# A nanobody against a bacterial AAA family ATPase

We begin with a nanobody lying across a helical face of its target, a bacterial AAA family ATPase or possibly one domain of it. All structures and binding outcomes here are computational predictions, not experimental measurements.

The target: MVEDVYMDEKIEKYIIDIIFATREPAEYNLQKLQNLIAYGGSPRASISLAKAARAYAFIRRRGYVIPEDVRAVCHDVLRHRIGLTYEAEAENITSEEIITDILNNVIVP

The starting nanobody: QVQLQESGGGLVQAGGSLRLSCAASAALSSNSIMGWYRQAPGKERAAAAAATYDGITVAADSVKGRFTISRDNAKNTVYLQMNSLKPEDTAVYYCAATIPGGGGEFYWGQGTQVTVSS

Predicted structure:
């Protein structure tokens, strides 16, 4: 069944890379996050991010997703789908800061 | 061909609330997105909010925190709860839904007028 809002393979890979960066930050030159993330996003998080990006494309009156749509919804989708370590909480590091670092280091297609 | 019918518009004082409904004439796919656009006098039609079939929502910055979109798939209906209304929310509100394989074309309703008096 064809999705009502189109998403190219490059955007799908971008979403997967974002989620994988929450799980394996060292793979994305984010070694500093290794002790700050207790658990990363699950496959369900990647599905949710894809669906949110399609909804954002819709409110931008487009039938297709661009990388900016993914970035626009990333914080809202992920802030409750990654877990922080005691270390992160003790240093007052937020999930928002972690998500920002990930978005700055995952290659944008 | 799916038809969208809006209801619930009207006149309300600033600070008040309204709830809009939009019923689709047939079930939409599980990949569909439904939403609300609005057009104020002399302005282009702009998005207010959208909901996916399984309940993921997005909203324009201008209405975040004040408008809540929800969707009842069993009734083929989307709702827009509008709280803390301001005169700048005055517009014709249009329901929209994605078309399978539509290439950016949407189903559109005929619109319902919302007027917010100061």

Numbering is sequential along each chain, not by an antibody scheme. The binder's Ile33, Tyr37, Ala50, Ala96, Thr98 and Phe106 gather around the target's Phe58. CDR2 follows the helix from target Ser48 to Ile59, while CDR1 and CDR3 reach the loop holding target Glu3 and Asp4.

Each mutant is built on, and compared with, the best design so far, which we call the template. Mutations always refer to the binder.

## G35D and A50G

Gly35 in CDR1 grazes target Phe58, and Ala50 in CDR2 packs against it. This mutant ranks far lower, with no reliable pose. A charge beside the aromatic ring could be costly, as could losing alanine's methyl group.

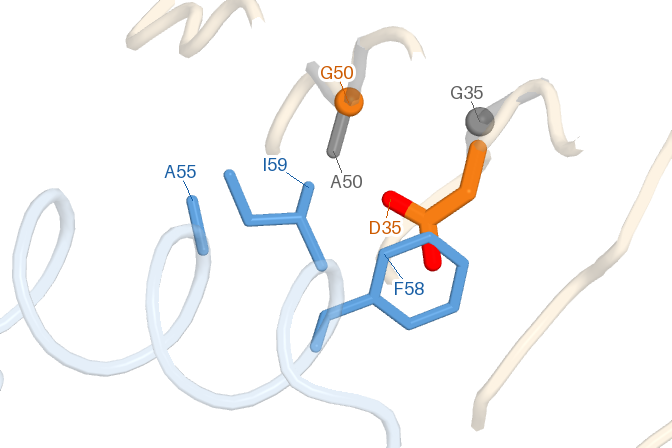
G35D and A50G overlaid on the template's pose by target Ala55, Phe58 and Ile59, with old side chains gray, new ones orange and target residues blue. Here and below, any dashes link polar atoms that lie close in one sampled model; the description keeps to bonds found in a majority of the models.

## N31A and I33V

In CDR1, Asn31 rests on target Glu3, and Ile33 on target Arg54, Ala55 and Phe58. Trimming both ranks lower and leaves the placement uncertain. The shorter side chains may simply fall short of their partners.

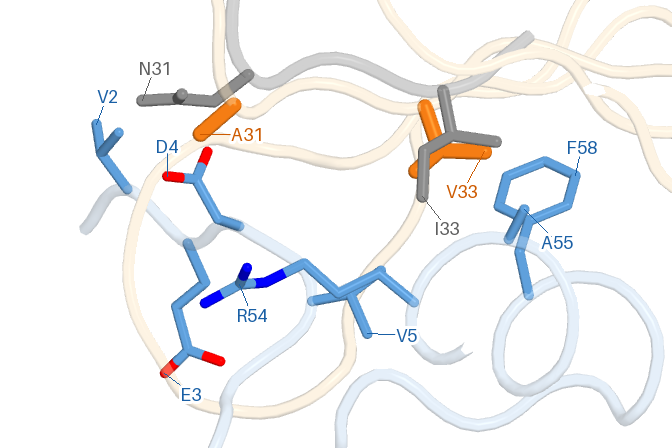
N31A and I33V near target Glu3, Arg54, Ala55 and Phe58.

## A50P and D54Y

Ala50 meets target Phe58, while Asp54, also in CDR2, forms a salt bridge with target Lys51. The pair ranks far lower, and no convincing complex emerges. Tyrosine cannot supply the negative charge, and proline may distort the strand.

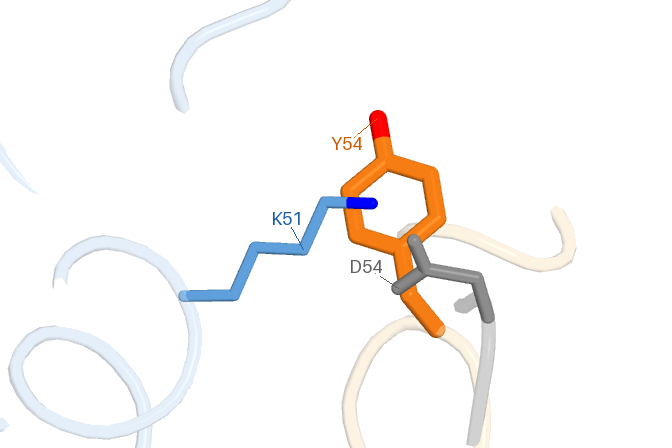
D54Y beside target Lys51.

## I33W and A50M

Now we enlarge two residues that press on target Phe58, Ile33 and Ala50. The result ranks far lower. With no dependable pose to inspect, we can only suspect crowding around the ring.

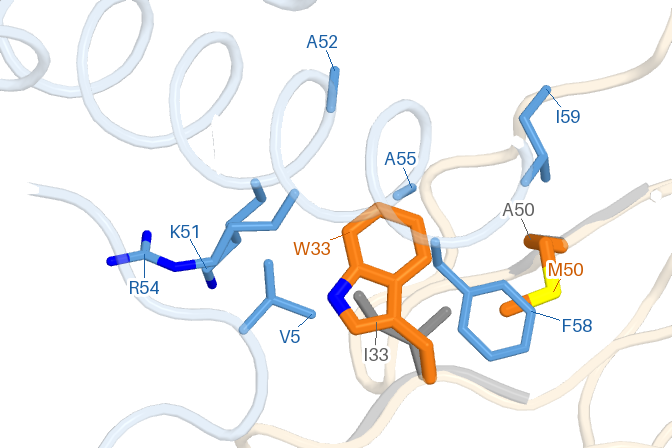
I33W and A50M overlaid on the template's pose near target Arg54, Ala55 and Phe58.

## T98Y

Thr98 in CDR3 hydrogen-bonds to target Asp4 and packs against both Asp4 and Phe58. Tyrosine here ranks far lower, and the model cannot settle on a placement. Its ring is probably too large for the space.

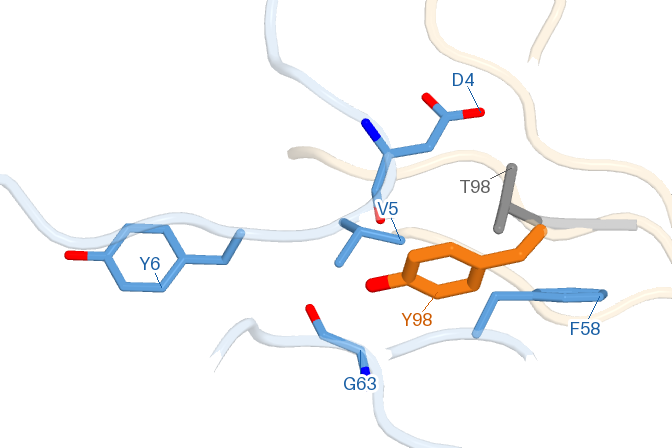
T98Y overlaid on the template's pose near target Asp4, Val5 and Phe58.

## T52Y and F106D

Thr52 in CDR2 leans on target Lys51, and Phe106 in CDR3 covers target Phe58 and Arg61. Together these mutations rank far lower, without a trustworthy pose. Aspartate removes a hydrophobic cover, though tyrosine's bulk could also be responsible.

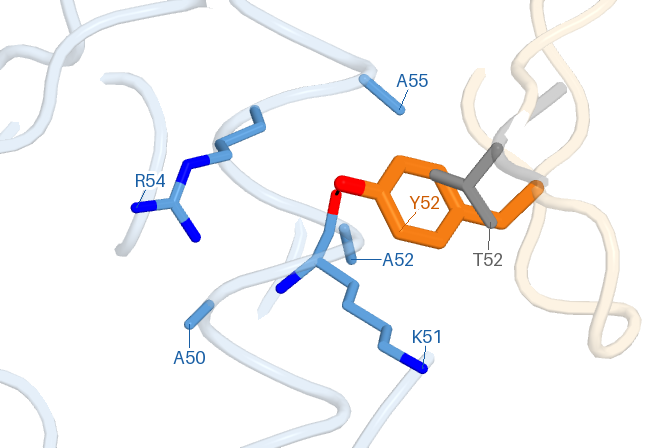
T52Y near target Lys51, Arg54 and Ala55.

## T98P

We return to Thr98, between target Asp4 and Phe58, where proline removes the hydrogen-bonding hydroxyl. This mutant ranks higher and becomes the template.

Pro98 packs on both residues and adds target Val5. The binder's Ile33 loses target Ala55, but its backbone now hydrogen-bonds to Asp4, so the acid still has a partner. A compact nonpolar ring seems to suit this niche, and it may also steady the loop.

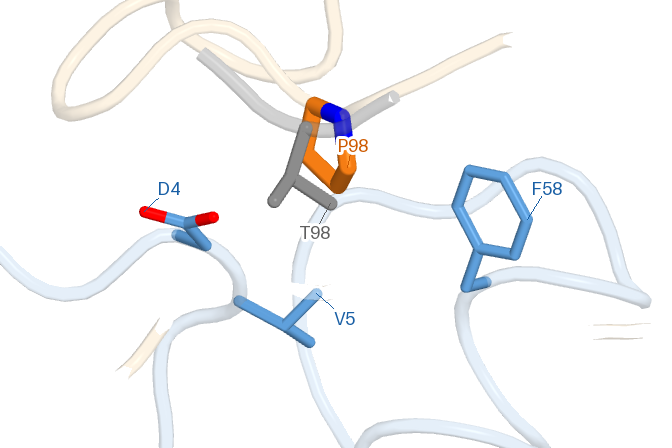
T98P among target Asp4, Val5 and Phe58.

## G35T and G101Y

Gly35 only brushes target Phe58, and Gly101 in CDR3 skims target Val2 and Glu3. Giving both side chains ranks far lower, with no clear docking position. Perhaps room is short, or the backbone needs glycine's flexibility.

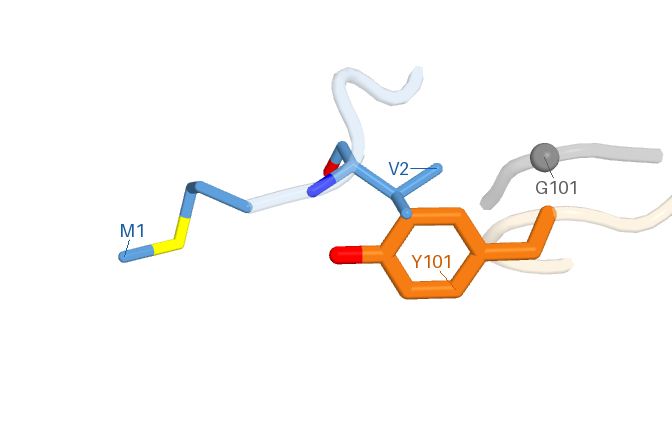
G101Y overlaid on the template's pose near target Met1 and Val2.

## V58G and F106V

Val58 in CDR2 sits on target Ala55 and Ile59, and Phe106 on target Phe58 and Arg61. The mutant ranks far lower and cannot be placed reliably. Shrinking two hydrophobic contacts at once plausibly leaves too little packing.

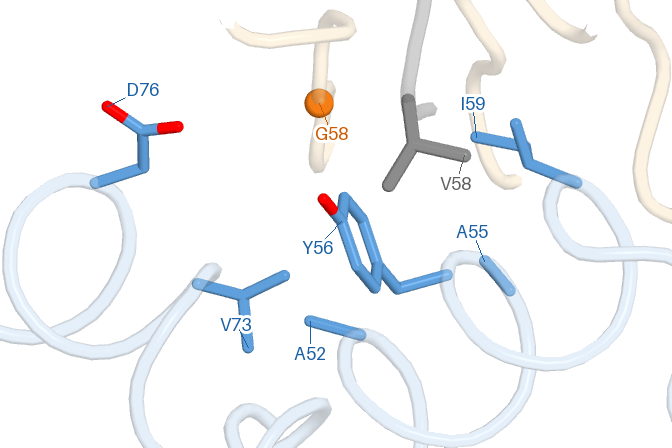
V58G near target Ala55, Tyr56 and Ile59.

## P98N and F106V

Pro98 touches target Asp4, Val5 and Phe58, and Phe106 shares that ring while reaching target Arg61. We get a far lower ranking and no firm pose. Polar asparagine may suit the niche poorly, or valine may be too short; neither has been tried alone.

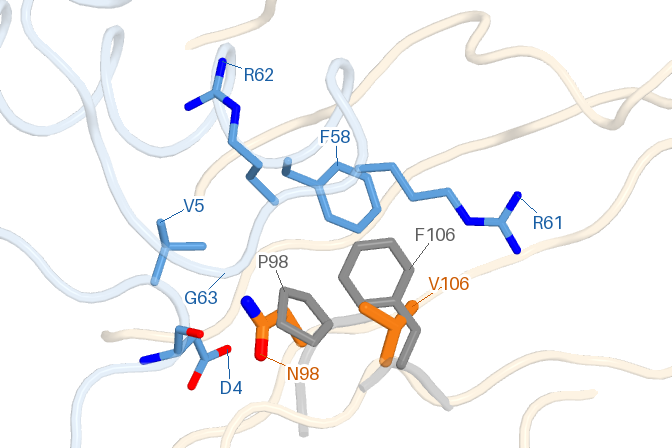
P98N and F106V overlaid on the template's pose near target Val5, Phe58 and Arg61.

## A59S

The binder's Ala59, in CDR2, makes only glancing contact with the target's Ile59. Serine ranks about the same, so the template stays. Its contact is equally faint, suggesting that a hydroxyl matters little at this edge.

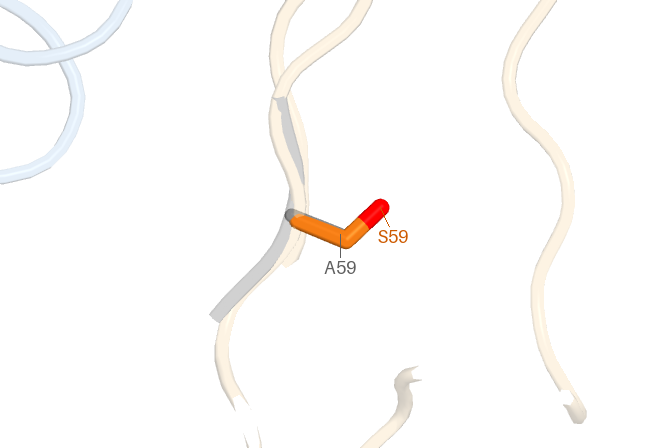
A59S, with no target residue close enough to draw.

## A97R and G104D

In CDR3, Ala97 lightly touches target Phe58, and Gly104 does likewise with target Gly63. The charged pair ranks higher, and we carry both forward.

Arg97 still only grazes Phe58, and Asp104 brushes target Arg61. The binder's Gly103, however, gains a backbone-to-backbone hydrogen bond with target Gly63. The loop may be better seated, with an acid suiting the nearby arginines, but we cannot credit either mutation alone.

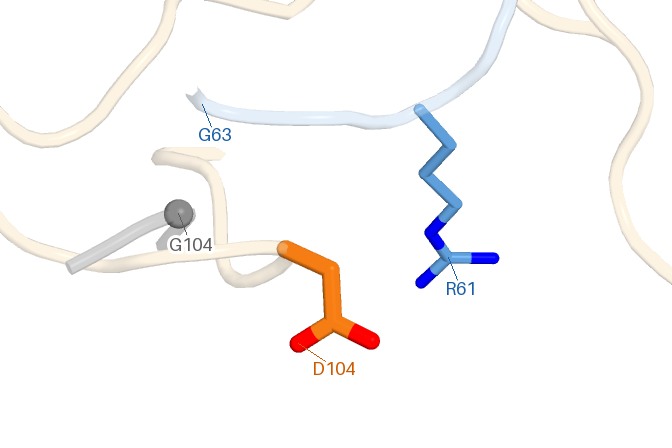
G104D near target Arg61 and Gly63.

## V58R and G103A

Val58 now packs on target Ala55, Tyr56 and Ile59, while Gly103 holds that backbone bond. This combination ranks far lower and has no credible pose. Arginine may fit the hydrophobic patch badly, or alanine may disturb the turn.

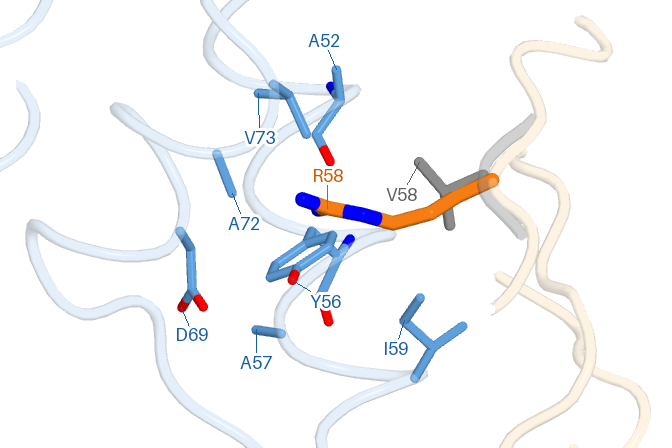
V58R overlaid on the template's pose near target Tyr56, Ile59 and Val73.

## S30R and F106I

Ser30 in CDR1 has no consistent target contact, whereas Phe106 lies against target Phe58 and Arg61. The mutant ranks higher, giving us a new template.

Arg30 finds no lasting partner, and Ile106 keeps both contacts, so an aromatic ring appears unnecessary there. The binder's Asp104 now hydrogen-bonds to the backbone of target Gly63, while Gly103 loses its bond and Ala96 stops packing on Phe58. Isoleucine might let CDR3 resettle, although an indirect effect of Arg30 remains possible.

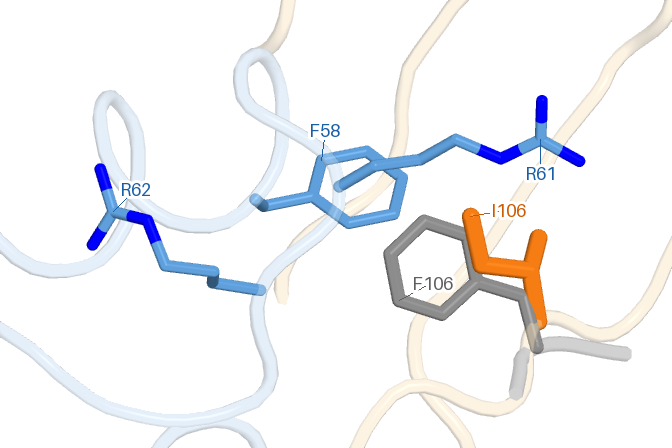
F106I against target Phe58, Arg61 and Arg62.

## D104I

Asp104 packs on target Arg62 and bonds to the backbone of target Gly63. With isoleucine, the design ranks lower. Ile104 merely skims target Arg61 and Gly63. Its side chain offers neither a hydrogen bond nor a negative charge, which likely explains the drop.

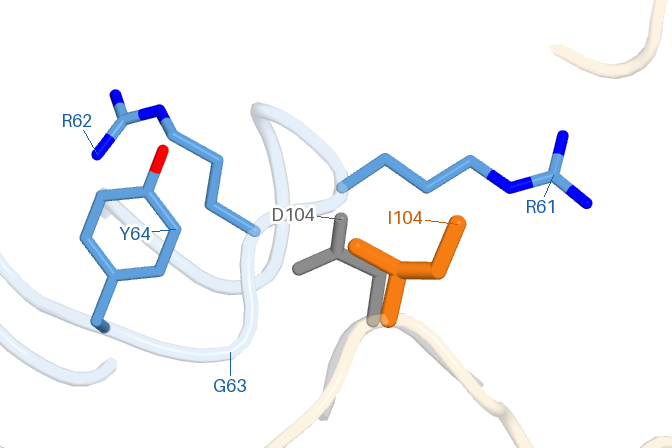
D104I near target Arg61, Arg62 and Gly63.

## P98T and D104G

Here we restore two starting residues, replacing Pro98, on target Asp4, Val5 and Phe58, and Asp104, on target Arg62 and Gly63. The double reversion ranks far lower.

Thr98 regains its hydrogen bond to Asp4 but misses Val5. The binder's Ile33 recovers target Ala55 and loses its backbone bond to Asp4, while Gly104 hardly reaches Arg62 or Gly63. Both reversions probably contribute, in line with the single mutants at these positions.

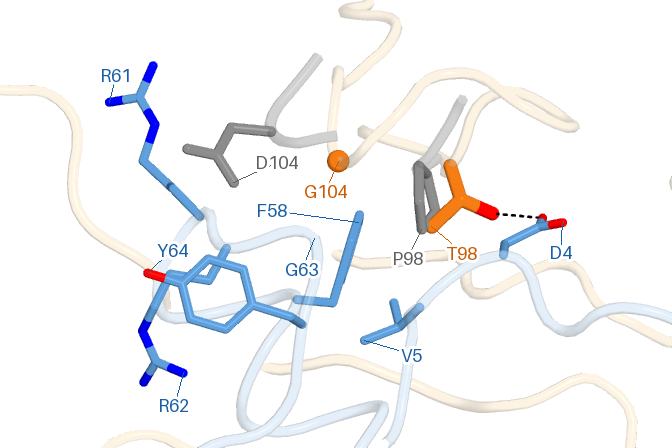
P98T and D104G near target Asp4, Val5, Phe58, Arg62 and Gly63.

## S32H and I56D

Ser32 in CDR1 brushes target Asp4, and Ile56 in CDR2 packs along target Ser48, Lys51 and Ala52. These mutations rank far lower, leaving the pose unresolved. Even near a lysine, aspartate may be a poor substitute for hydrophobic packing, and histidine could add crowding.

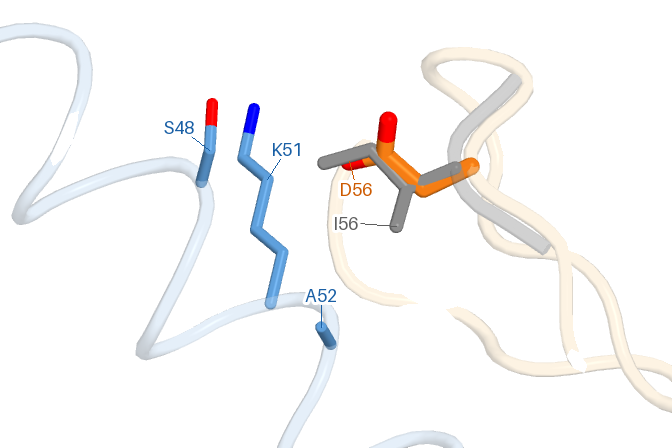
I56D overlaid on the template's pose near target Ser48, Lys51 and Ala52.

## I33Y and V58Y

Ile33 packs on target Arg54 and Phe58, with its backbone bonded to target Asp4; Val58 covers target Ala55, Tyr56 and Ile59. Two tyrosines rank far lower, and no well-defined complex results. Either ring may overfill a site against the helix.

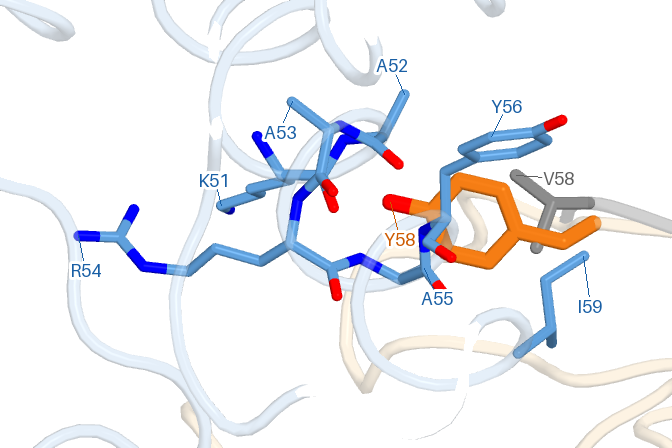
V58Y overlaid on the template's pose near target Ala55, Tyr56 and Ile59.

## The resulting design

Our best design carries S30R, A97R, T98P, G104D and F106I. It ranks far higher than the start, with a confidently predicted interface.

Its sequence: QVQLQESGGGLVQAGGSLRLSCAASAALSRNSIMGWYRQAPGKERAAAAAATYDGITVAADSVKGRFTISRDNAKNTVYLQMNSLKPEDTAVYYCARPIPGGGDEIYWGQGTQVTVSS

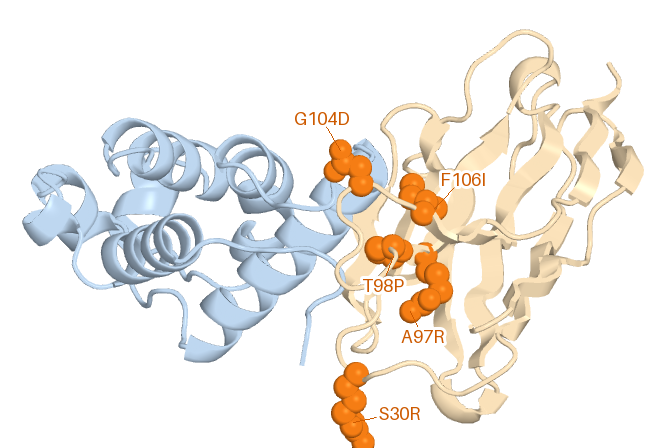
The whole final complex, with the target pale blue, the binder pale orange and side chains that differ from the start as orange spheres.

## What this target wants

The predictions favor a close, largely hydrophobic fit around target Phe58, supplied by binder Ile33, Ala50, Pro98 and Ile106. Binder Tyr37 adds packing and a hydrogen bond to that residue's backbone. Along the helix, they favor keeping compact aliphatic side chains at binder positions 56 and 58.

Polar contacts frame this core. The binder's Asp54 pairs with target Lys51, its Lys64 with target Asp76, and its Ile33 backbone with target Asp4. At binder position 104, the predictions favor aspartate, which reaches the backbone of target Gly63.

They discourage large aromatics at binder positions 33, 58 and 98, charges in the hydrophobic patches, and cutting packing residues down to very small ones. Most of those warnings come from paired mutations, so they remain tentative for any one position. The cleanest single-position evidence favors proline over threonine or tyrosine at 98, and aspartate over isoleucine at 104.